A site that mixes greasy side chains with exposed backbone poses a double problem: a binder must cover the nonpolar surface without leaving polar groups stranded. The target here, an esterase, presents such a surface across helices, a loop and a strand. Every structure and binding outcome described is predicted by computation, and none is measured.

Target sequence: MQVVQKFLWNDRFVTVAMPVGYDEQNPKPFKTVIVQDGDYIFNKLIEDKPRNIMYVGIEPVDRNREYTPWEEKVDQAHYAGNANQYLDMLEFELIPFLKEHYHIFDEAEYLAIGGGSFGALVSLYALLTRPHLFGSYILMSASMWYPNFLDFIKNSKSIEYPRHIYWYVVSKTG

Starting nanobody: EVQLVESGGGLVQAGGSLRLSCVASGITDDLLAMAWYRQPPGNERDWVATILSDRVFYADSVKGRFTVSRDNAKNTLYLQMNSLEPEDTATYYCWDFIHPIWGQGTLVTVSS

The two are predicted to dock like this:
């Protein structure tokens, strides 16, 4: 059974599921997965498998603002496009907090980011804008329809390898 | 509505090559966000490759052996598979991230 802690951090809930056999004093190397939509998708990711992986679920304050790369209006929805500020918070605030209080290994080979739908979109945006931060990306049904996102990909610089990208889809007929 | 039809599968000896096709109908874009998946017998579908605009991402197990391309005039996505191994045996499916549907798949069998 993984030990799970939930706390308020920077105006949102963060949930940490400890690796099996976590020893704060002498931790064995473990990977850390930062998961968007921490209250919704988090339980799906940890449901059936104890793992030597720390899962960190982060709830958004405003999903339409934090998970979108630039401002767009689509039908009746408004997306404010604050993903750069959100990813800065992850890089310069959350990861240092996790290193200090949870002793994570913050080299890229030990860090993953992921999520579903817009959570996958912002995770892919992290790959395109700060490719050295995470070594693994877990993309579940990514919202590739987001206006101008494919053009952004076309115009982005090449990303040097290695990186591990896991492209999942949720099958409705599976 | 959008429909995807995979073809080009068959029986091939290890070390051989096959080219799979995925023909899209009812689509009005340029196949800008597409992927190939495969389902080995008795297993879950595994990701093979993703093409986003002009960039292609490959699973480590196929990198250097498989190549994705497309022909927009024919609304067709291709998977060129070289240096095939018995572990590549699977039913291969294409996927459209913009119009999320599956086709029926095409079976590839690689004999040792």
């Amino acid at each position: 059974m993984q030990v799970v802690q939930k706390f308020l951090w920077n105006d949102r809930f963060v949930t940490v599921a400890m690796p099996v056999g976590y020893d704060e004093q002498n931790p064995k190397p473990f990977k850390t997965v930062i998961v968007q939509d921490g209250d919704y998708i988090f339980n799906k990711l940890i449901e059936d498998k104890p793992r030597n992986i720390m899962y960190v679920g982060i709830e958004p304050v405003d999903r339409n603002r934090e998970y979108t790369p630039w401002e767009e209006k689509v039908d009746q929805a408004h997306y404010a496009g604050n993903a750069n500020q959100y990813l800065d918070m992850l890089e310069f605030e959350l990861i240092p907090f996790l290193k200090e209080h949870y002793h994570i290994f913050d080299e890229a080979e030990y860090l993953a980011i992921g999520g579903g739908s817009f959570g996958a979109l912002v995770s892919l945006y992290a790959l395109l804008t700060r490719p050295h931060l995470f070594g693994s990306y877990i993309l579940m049904s990514a919202s590739m329809w987001y206006p101008n996102f494919l053009d952004f990909i076309k115009n982005s610089k090449s990303i040097e390898y290695p990186r591990h990208i896991y492209w999942y889809v949720v099958s409705k007929t599976g | 509505e959008v429909q995807l039809v995979e073809s080009g599968g068959g029986l091939v000896q290890a070390g051989g090559s096959l080219r799979l096709s995925c023909v899209a109908s009812g689509i009005t874009d340029d196949l800008l966000a597409m992927a190939w998946y495969r389902q080995p017998p008795g297993n879950e579908r595994d990701w093979v490759a993703t093409i986003l605009s002009d960039r292609v991402f490959y699973a480590d197990s196929v990198k250097g052996r498989f190549t994705v391309s497309r022909d927009n005039a024919k609304n067709t996505l291709y998977l060129q598979m070289n240096s095939l191994e018995p572990e590549d045996t699977a039913t291969y499916y294409c996927w459209d991230f913009i119009h999320p549907i599956w086709g029926q798949g095409t079976l590839v069998t690689v004999s040792s």

Numbering runs sequentially along each chain, not by an antibody scheme. Initially, the binder's Trp47, Thr50, Leu52 and Phe97 gather around target Trp167, whose backbone accepts or donates a hydrogen bond with binder Tyr37. The binder's Tyr37, Trp95 and Trp102 meet target Val169, while its Leu32 and Ile98 rest on target Leu150.

## Candidate 1: position 52

Mutating binder Leu52 to Met, in CDR2, gives a predicted loss of affinity. Leucine lies against target Trp167, whereas the methionine variant cannot be placed reliably. A compact, branched side chain may fit better than a flexible one, and leucine stays.

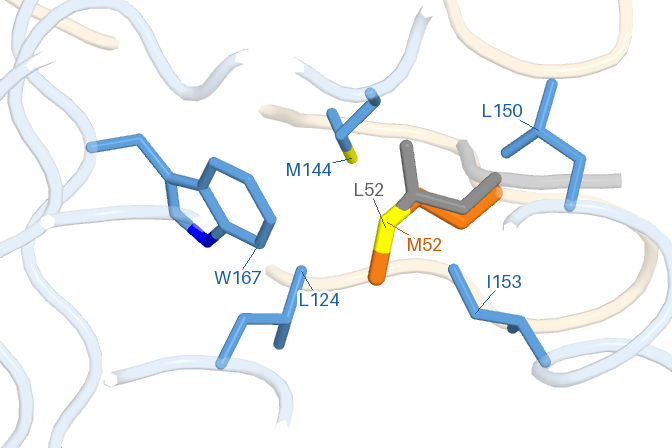
Leu52 to Met near target Ile153 and Trp167, with the old side chain gray, the new one orange and target residues blue. Only one of the repeated predictions is pictured each time, with dashes for its possible hydrogen bonds; only those that persist from model to model count as bonds in the text.

## Candidate 2: positions 54 and 95

Binder Asp54 to Glu with Trp95 to Tyr leaves predicted affinity about the same. Neither acid at CDR2 position 54 steadily touches the target, and either aromatic ring at CDR3 position 95 covers target Val169. Neither mutation is kept.

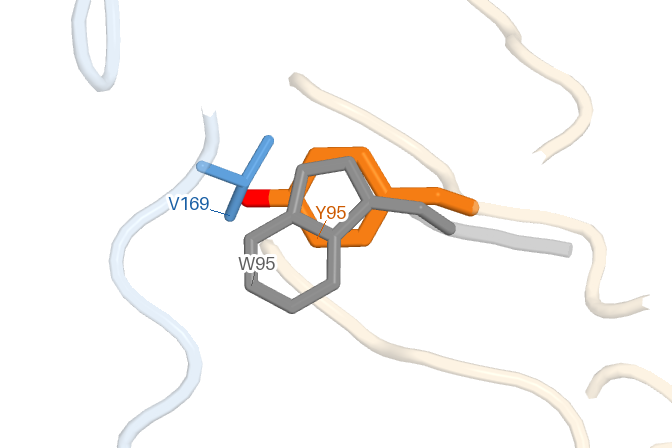
Trp95 to Tyr beside target Val169.

## Candidate 3: positions 55 and 99

Pairing binder Arg55 to Leu with His99 to Asn is expected to make little difference. Arginine in CDR2 grazes target Ile159, and leucine only brushes that residue and its surroundings. Position 99 in CDR3 stays unengaged. Binder Phe57 gains contact with target Leu127 to no evident benefit, so the starting design stands.

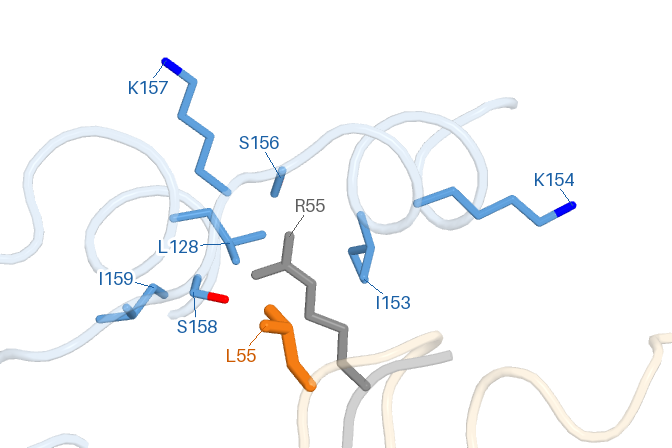
Arg55 to Leu near target Lys157, Ser158 and Ile159.

## Candidate 4: positions 33 and 53

Binder Ala33 to Phe with Ser53 to Asn brings a predicted gain. In CDR1, alanine hardly reaches target Met144, while phenylalanine nestles among target Leu124, Leu139, Met144 and Trp167. In CDR2, serine skims target Lys154, while asparagine sits against target Ile153 and Lys154 and hydrogen-bonds to their backbone.

Binder Leu32 also picks up target Ile153, and binder Phe97 leaves target Met144. Nonpolar burial, hydrogen bonding or both could explain the gain. Both mutations are carried forward.

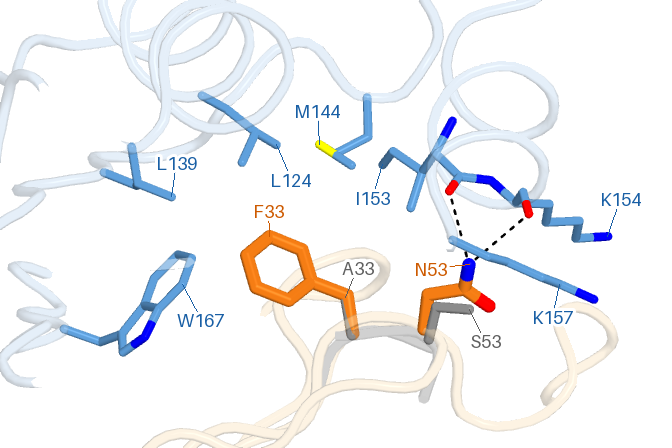
Ala33 to Phe and Ser53 to Asn near target Met144, Ile153 and Lys154, with the old binder laid onto the new pose.

## Candidate 5: position 57

Changing binder Phe57 to Leu is expected to reduce affinity sharply against the best design so far. The CDR2 ring touches target Tyr161, Ile165 and Trp167, and no dependable complex emerges with leucine. Hydrophobicity alone seems insufficient without the ring's broad face, so Phe57 remains.

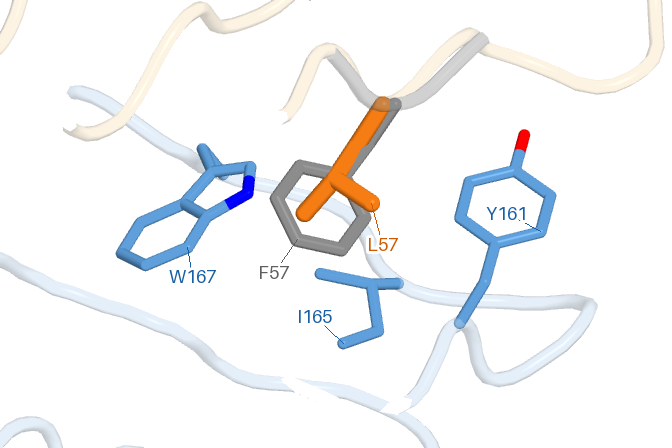
Phe57 to Leu among target Tyr161, Ile165 and Trp167.

## Candidate 6: position 53

Binder Asn53 to Trp produces a large predicted loss and is dropped. Asparagine bonds to the backbone of target Ile153 and Lys154, and a bulky indole probably cannot reproduce that close polar fit. The variant's placement is uncertain.

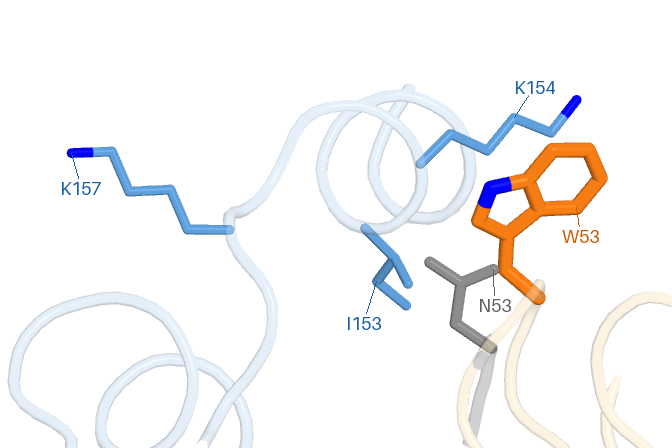
Asn53 to Trp beside target Ile153, Lys154 and Lys157.

## Candidate 7: position 98

For binder Ile98 to Met, in CDR3, the predicted loss is steep. Isoleucine bridges target Met144 and Leu150, while methionine yields no trustworthy arrangement. As both are nonpolar, shape or rigidity may be the difference. Ile98 is retained.

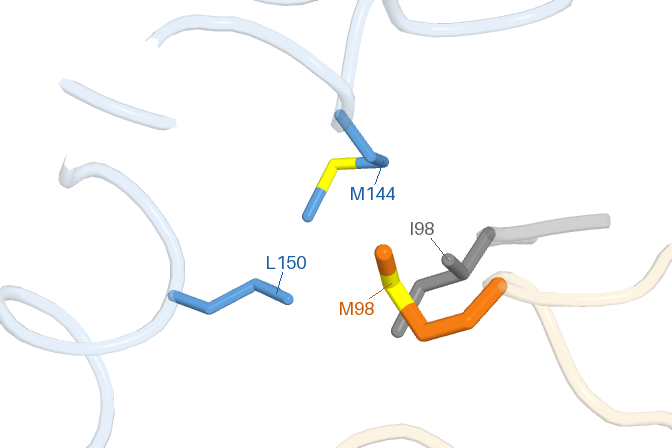
Ile98 to Met near target Met144 and Leu150.

## Candidate 8: position 55

Mutating binder Arg55 to Asn is expected to enhance affinity greatly. Arginine by now hydrogen-bonds to the backbone of target Ile159 and leans on target Tyr161. Asparagine keeps that bond but lies against target Ser158 and Ile159, plausibly holding the loop with less flexibility to give up.

Binder Phe57 trades target Trp167 for Ile159, and binder Trp95 loses target Val169. This becomes the best design so far.

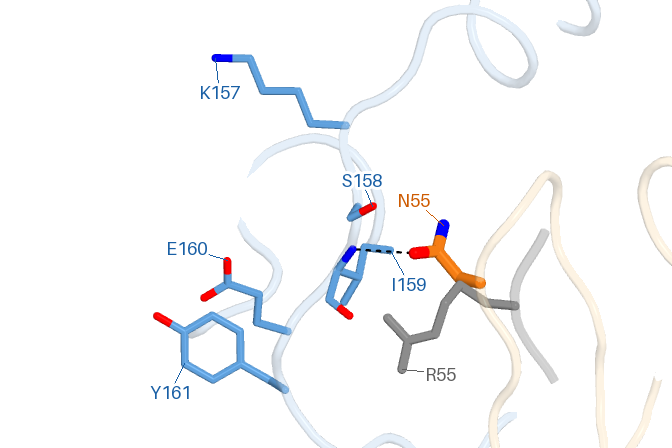
Arg55 to Asn along target Ser158, Ile159 and Tyr161.

## Candidate 9: positions 29 and 57

Together, binder Asp29 to Trp and Phe57 to Ile give a large predicted loss. Asp29 in CDR1 has no stable contact, while Phe57 touches target Ile159, Arg163 and Ile165. The variant lacks a clear binding mode. Losing the ring is a likely cause, given candidate 5, but the tryptophan may contribute. Both are discarded.

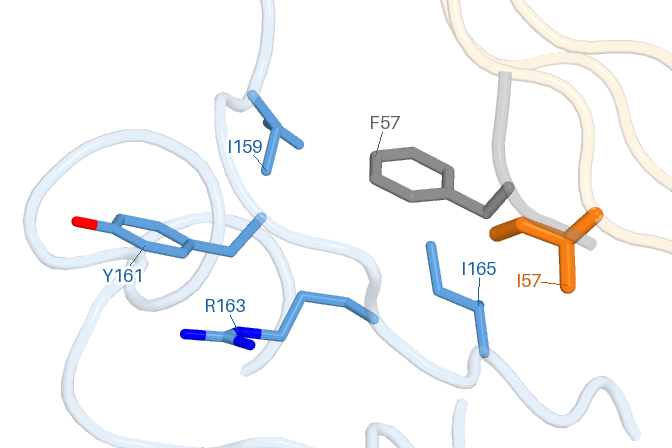
Phe57 to Ile near target Ile159, Arg163 and Ile165.

## Candidate 10: position 52

Binder Leu52 to Gln is expected to reduce affinity substantially and is set aside. Leucine now rests on target Ile153, and the glutamine variant cannot be positioned with confidence. An amide probably suits these nonpolar surroundings poorly.

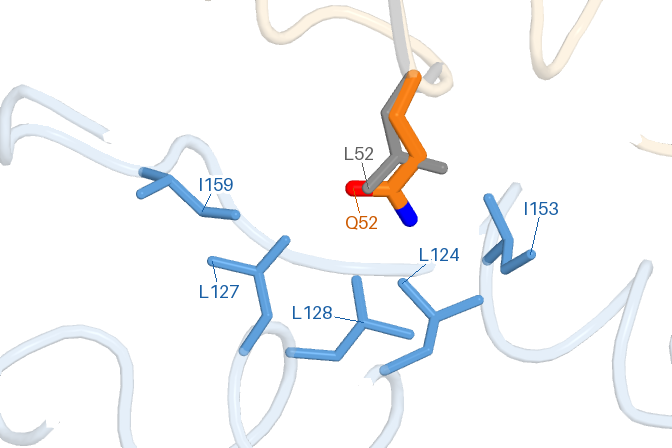
Leu52 to Gln near target Leu128 and Ile153, with the variant laid onto the earlier design's pose.

## Candidate 11: position 33

Changing binder Phe33 to Gln yields a predicted gain and is adopted. The ring's contacts with target Leu124, Leu139 and Met144 give way to glutamine lying against target Leu150 and Ile153, and the binder shifts.

Binder Asn55 adds a hydrogen bond to the backbone of target Lys157, binder Phe57 reaches target Leu127, and binder Trp95 regains target Val169. Meanwhile, binder Leu32 and Trp47 release target Ile153 and Tyr166, respectively. The benefit may come from this reseating as much as from glutamine's own contacts.

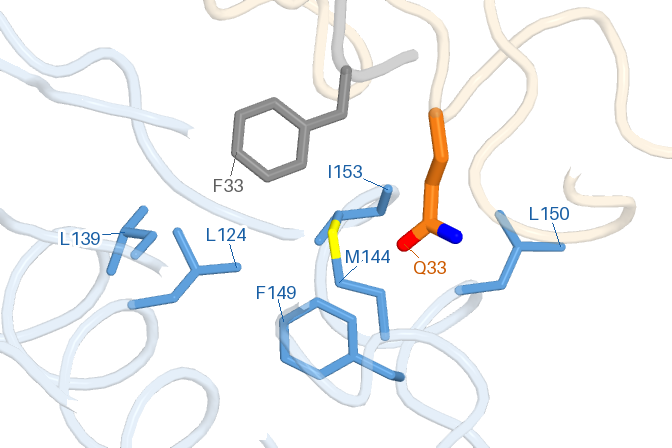
Phe33 to Gln among target Leu124, Met144, Leu150 and Ile153.

## Candidate 12: positions 50 and 53

Binder Thr50 to Tyr with Asn53 to Phe incurs a heavy predicted loss against the best design so far. Threonine touches target Trp167, and asparagine bonds to the target helix backbone. Phenylalanine's side chain cannot make those bonds, and either ring might crowd the interface, though no reliable structure shows this. Neither is kept.

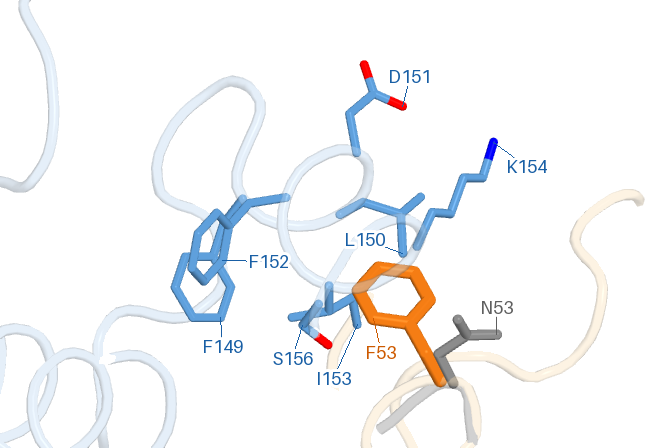
Asn53 to Phe near target Ile153 and Lys154, with the variant laid onto the earlier design's pose.

## Candidate 13: position 55

With binder Asn55 to Thr, a large loss is predicted. Asparagine hydrogen-bonds to the backbone of target Lys157 and Ile159, while threonine leaves the complex ill-defined. Though polar, threonine may lack the reach for these bonds. Asn55 stays.

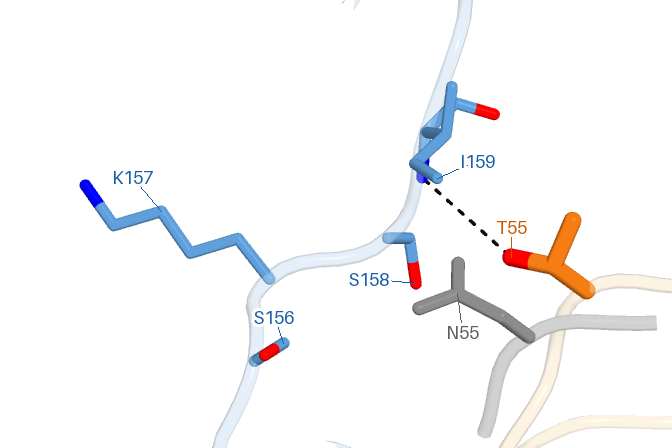
Asn55 to Thr beside target Lys157, Ser158 and Ile159.

## Candidate 14: positions 53 and 95

Combining binder Asn53 to Leu and Trp95 to Glu is expected to reduce affinity markedly. Leucine is close to asparagine in size but cannot replace its bonds to target Ile153 and Lys154. Glutamate puts a charge where tryptophan covers target Val169. Either could be responsible, no convincing complex results, and both are dropped.

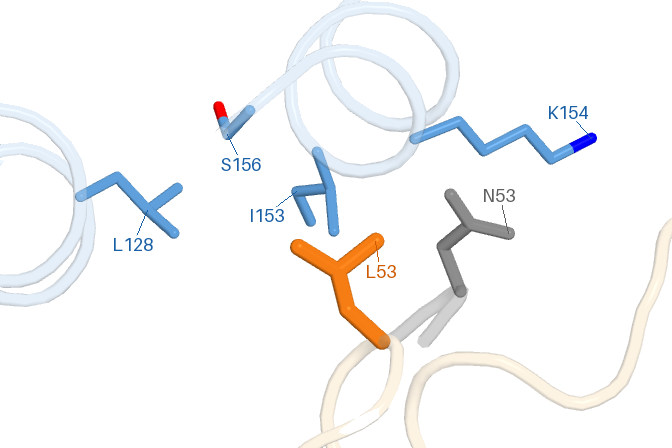
Asn53 to Leu near target Leu128, Ile153 and Lys154.

## Candidate 15: positions 30 and 97

Binder Asp30 to Gly plus Phe97 to Gln leads to a large predicted loss and goes no further. Asp30 has no lasting target contact, whereas Phe97 in CDR3 covers target Met144 and Trp167. The variant's orientation is unresolved. Removing the ring may cost nonpolar contact, but glycine could also loosen CDR1.

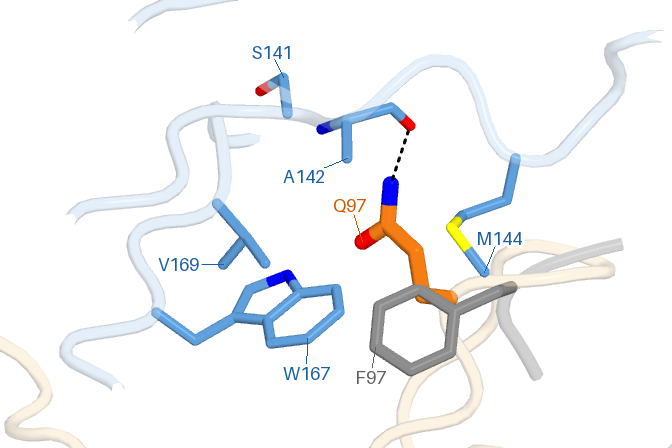
Phe97 to Gln near target Met144, Trp167 and Val169.

## Candidate 16: position 53

Mutating binder Asn53 to Asp is expected to reduce affinity severely. The binder adopts a different pose, with aspartate against target Val169 instead of Ile153 and Lys154. Aspartate has nearly asparagine's shape but is charged and lacks a side-chain hydrogen-bond donor, suggesting that the neutral amide matters. Asn53 remains.

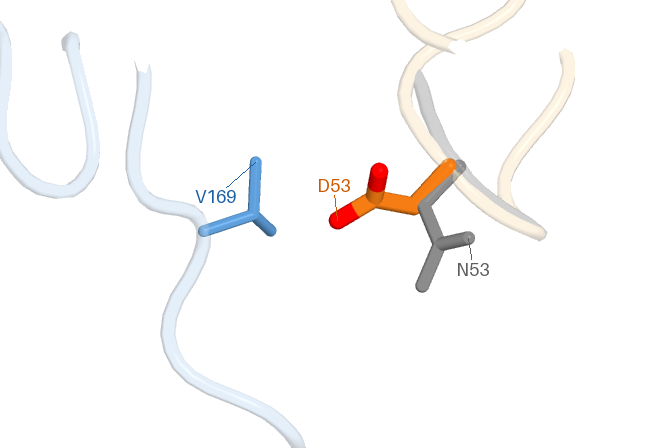
Asn53 to Asp and target Val169, with the old binder laid onto the new pose.

## Candidate 17: position 52

Binder Leu52 to Gly carries a large predicted loss and is rejected. Leucine now sits against target Leu128 and Ile153, while glycine gives no credible placement. Removing the side chain probably leaves a gap and may make CDR2 more mobile.

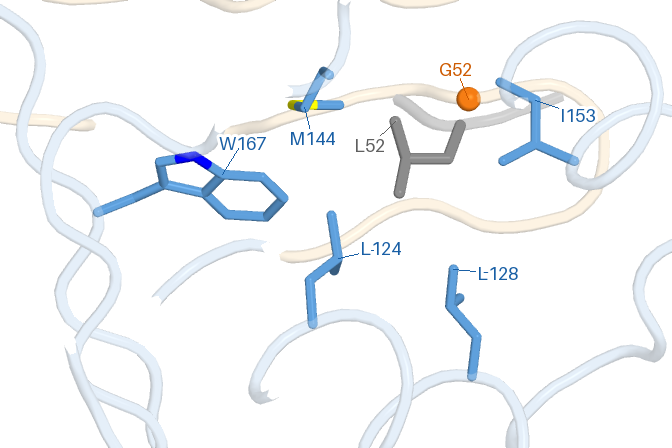
Leu52 to Gly near target Leu128 and Ile153, with the variant laid onto the earlier design's pose.

## Candidate 18: positions 33 and 97

Binder Gln33 to Phe with Phe97 to Gln gives a predicted loss. Position 33 swaps target Leu150 and Ile153 for Leu124 and Met144, and Gln97 only grazes target Met144 and Trp167, which the ring covers.

The binder shifts, bringing its Leu32 to target Ile153 and its Trp47 to target His164 and the Ile165 backbone. However, its Tyr37 leaves target Val169, its Phe57 leaves target Leu127, and its Asn55 loses the bond to target Lys157. The two mutations' shares cannot be separated here, and neither is kept.

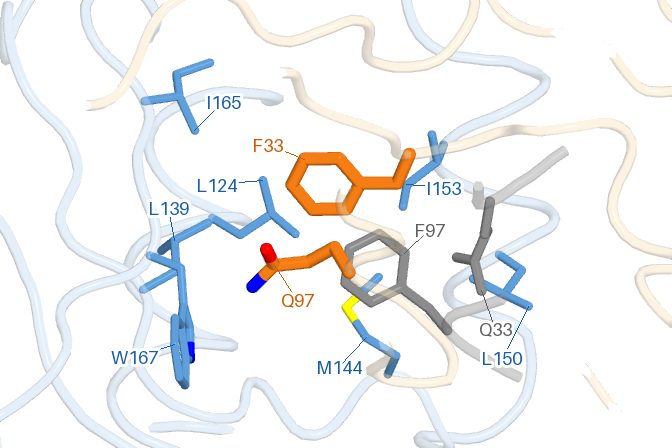
Gln33 to Phe and Phe97 to Gln among target Leu124, Met144, Leu150 and Trp167.

## What this target wants

The best design overall is candidate 11, a large predicted gain over the start with a confidently modelled interface. Its net mutations are Ala33 to Gln, Ser53 to Asn and Arg55 to Asn.

Final sequence: EVQLVESGGGLVQAGGSLRLSCVASGITDDLLQMAWYRQPPGNERDWVATILNDNVFYADSVKGRFTVSRDNAKNTLYLQMNSLEPEDTATYYCWDFIHPIWGQGTLVTVSS

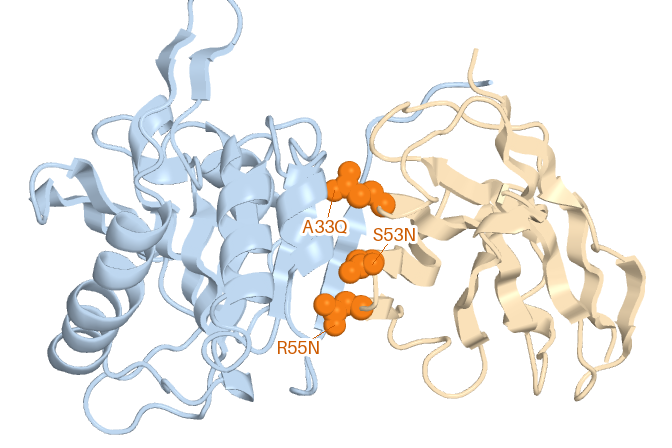
The whole final complex, with the target pale blue, the binder pale orange and side chains that differ from the start as orange spheres.

The predictions favor a CDR2 that offers small neutral amides to the target's backbone: binder Asn53 for target Ile153 and Lys154, and binder Asn55 for target Lys157 and Ile159. Beside these, they favor nonpolar side chains of particular shape, with leucine at binder position 52, an aromatic ring at 57 and isoleucine at 98, although the last has no steady contact in the final model. At binder position 33, glutamine is preferred to phenylalanine.

The binder's Tyr37, Trp47, Thr50, Trp95, Phe97 and Trp102 cover the target around Trp167 and Val169. Tyrosine appears tolerated at binder position 95, and the case for keeping Thr50 and Phe97 rests only on paired mutations.

The predictions argue against bulk or negative charge at binder position 53, threonine at 55, aliphatic replacements at 57, methionine at 52 or 98, and glutamine or glycine at 52. Even conservative swaps at these positions can be expected to reduce affinity.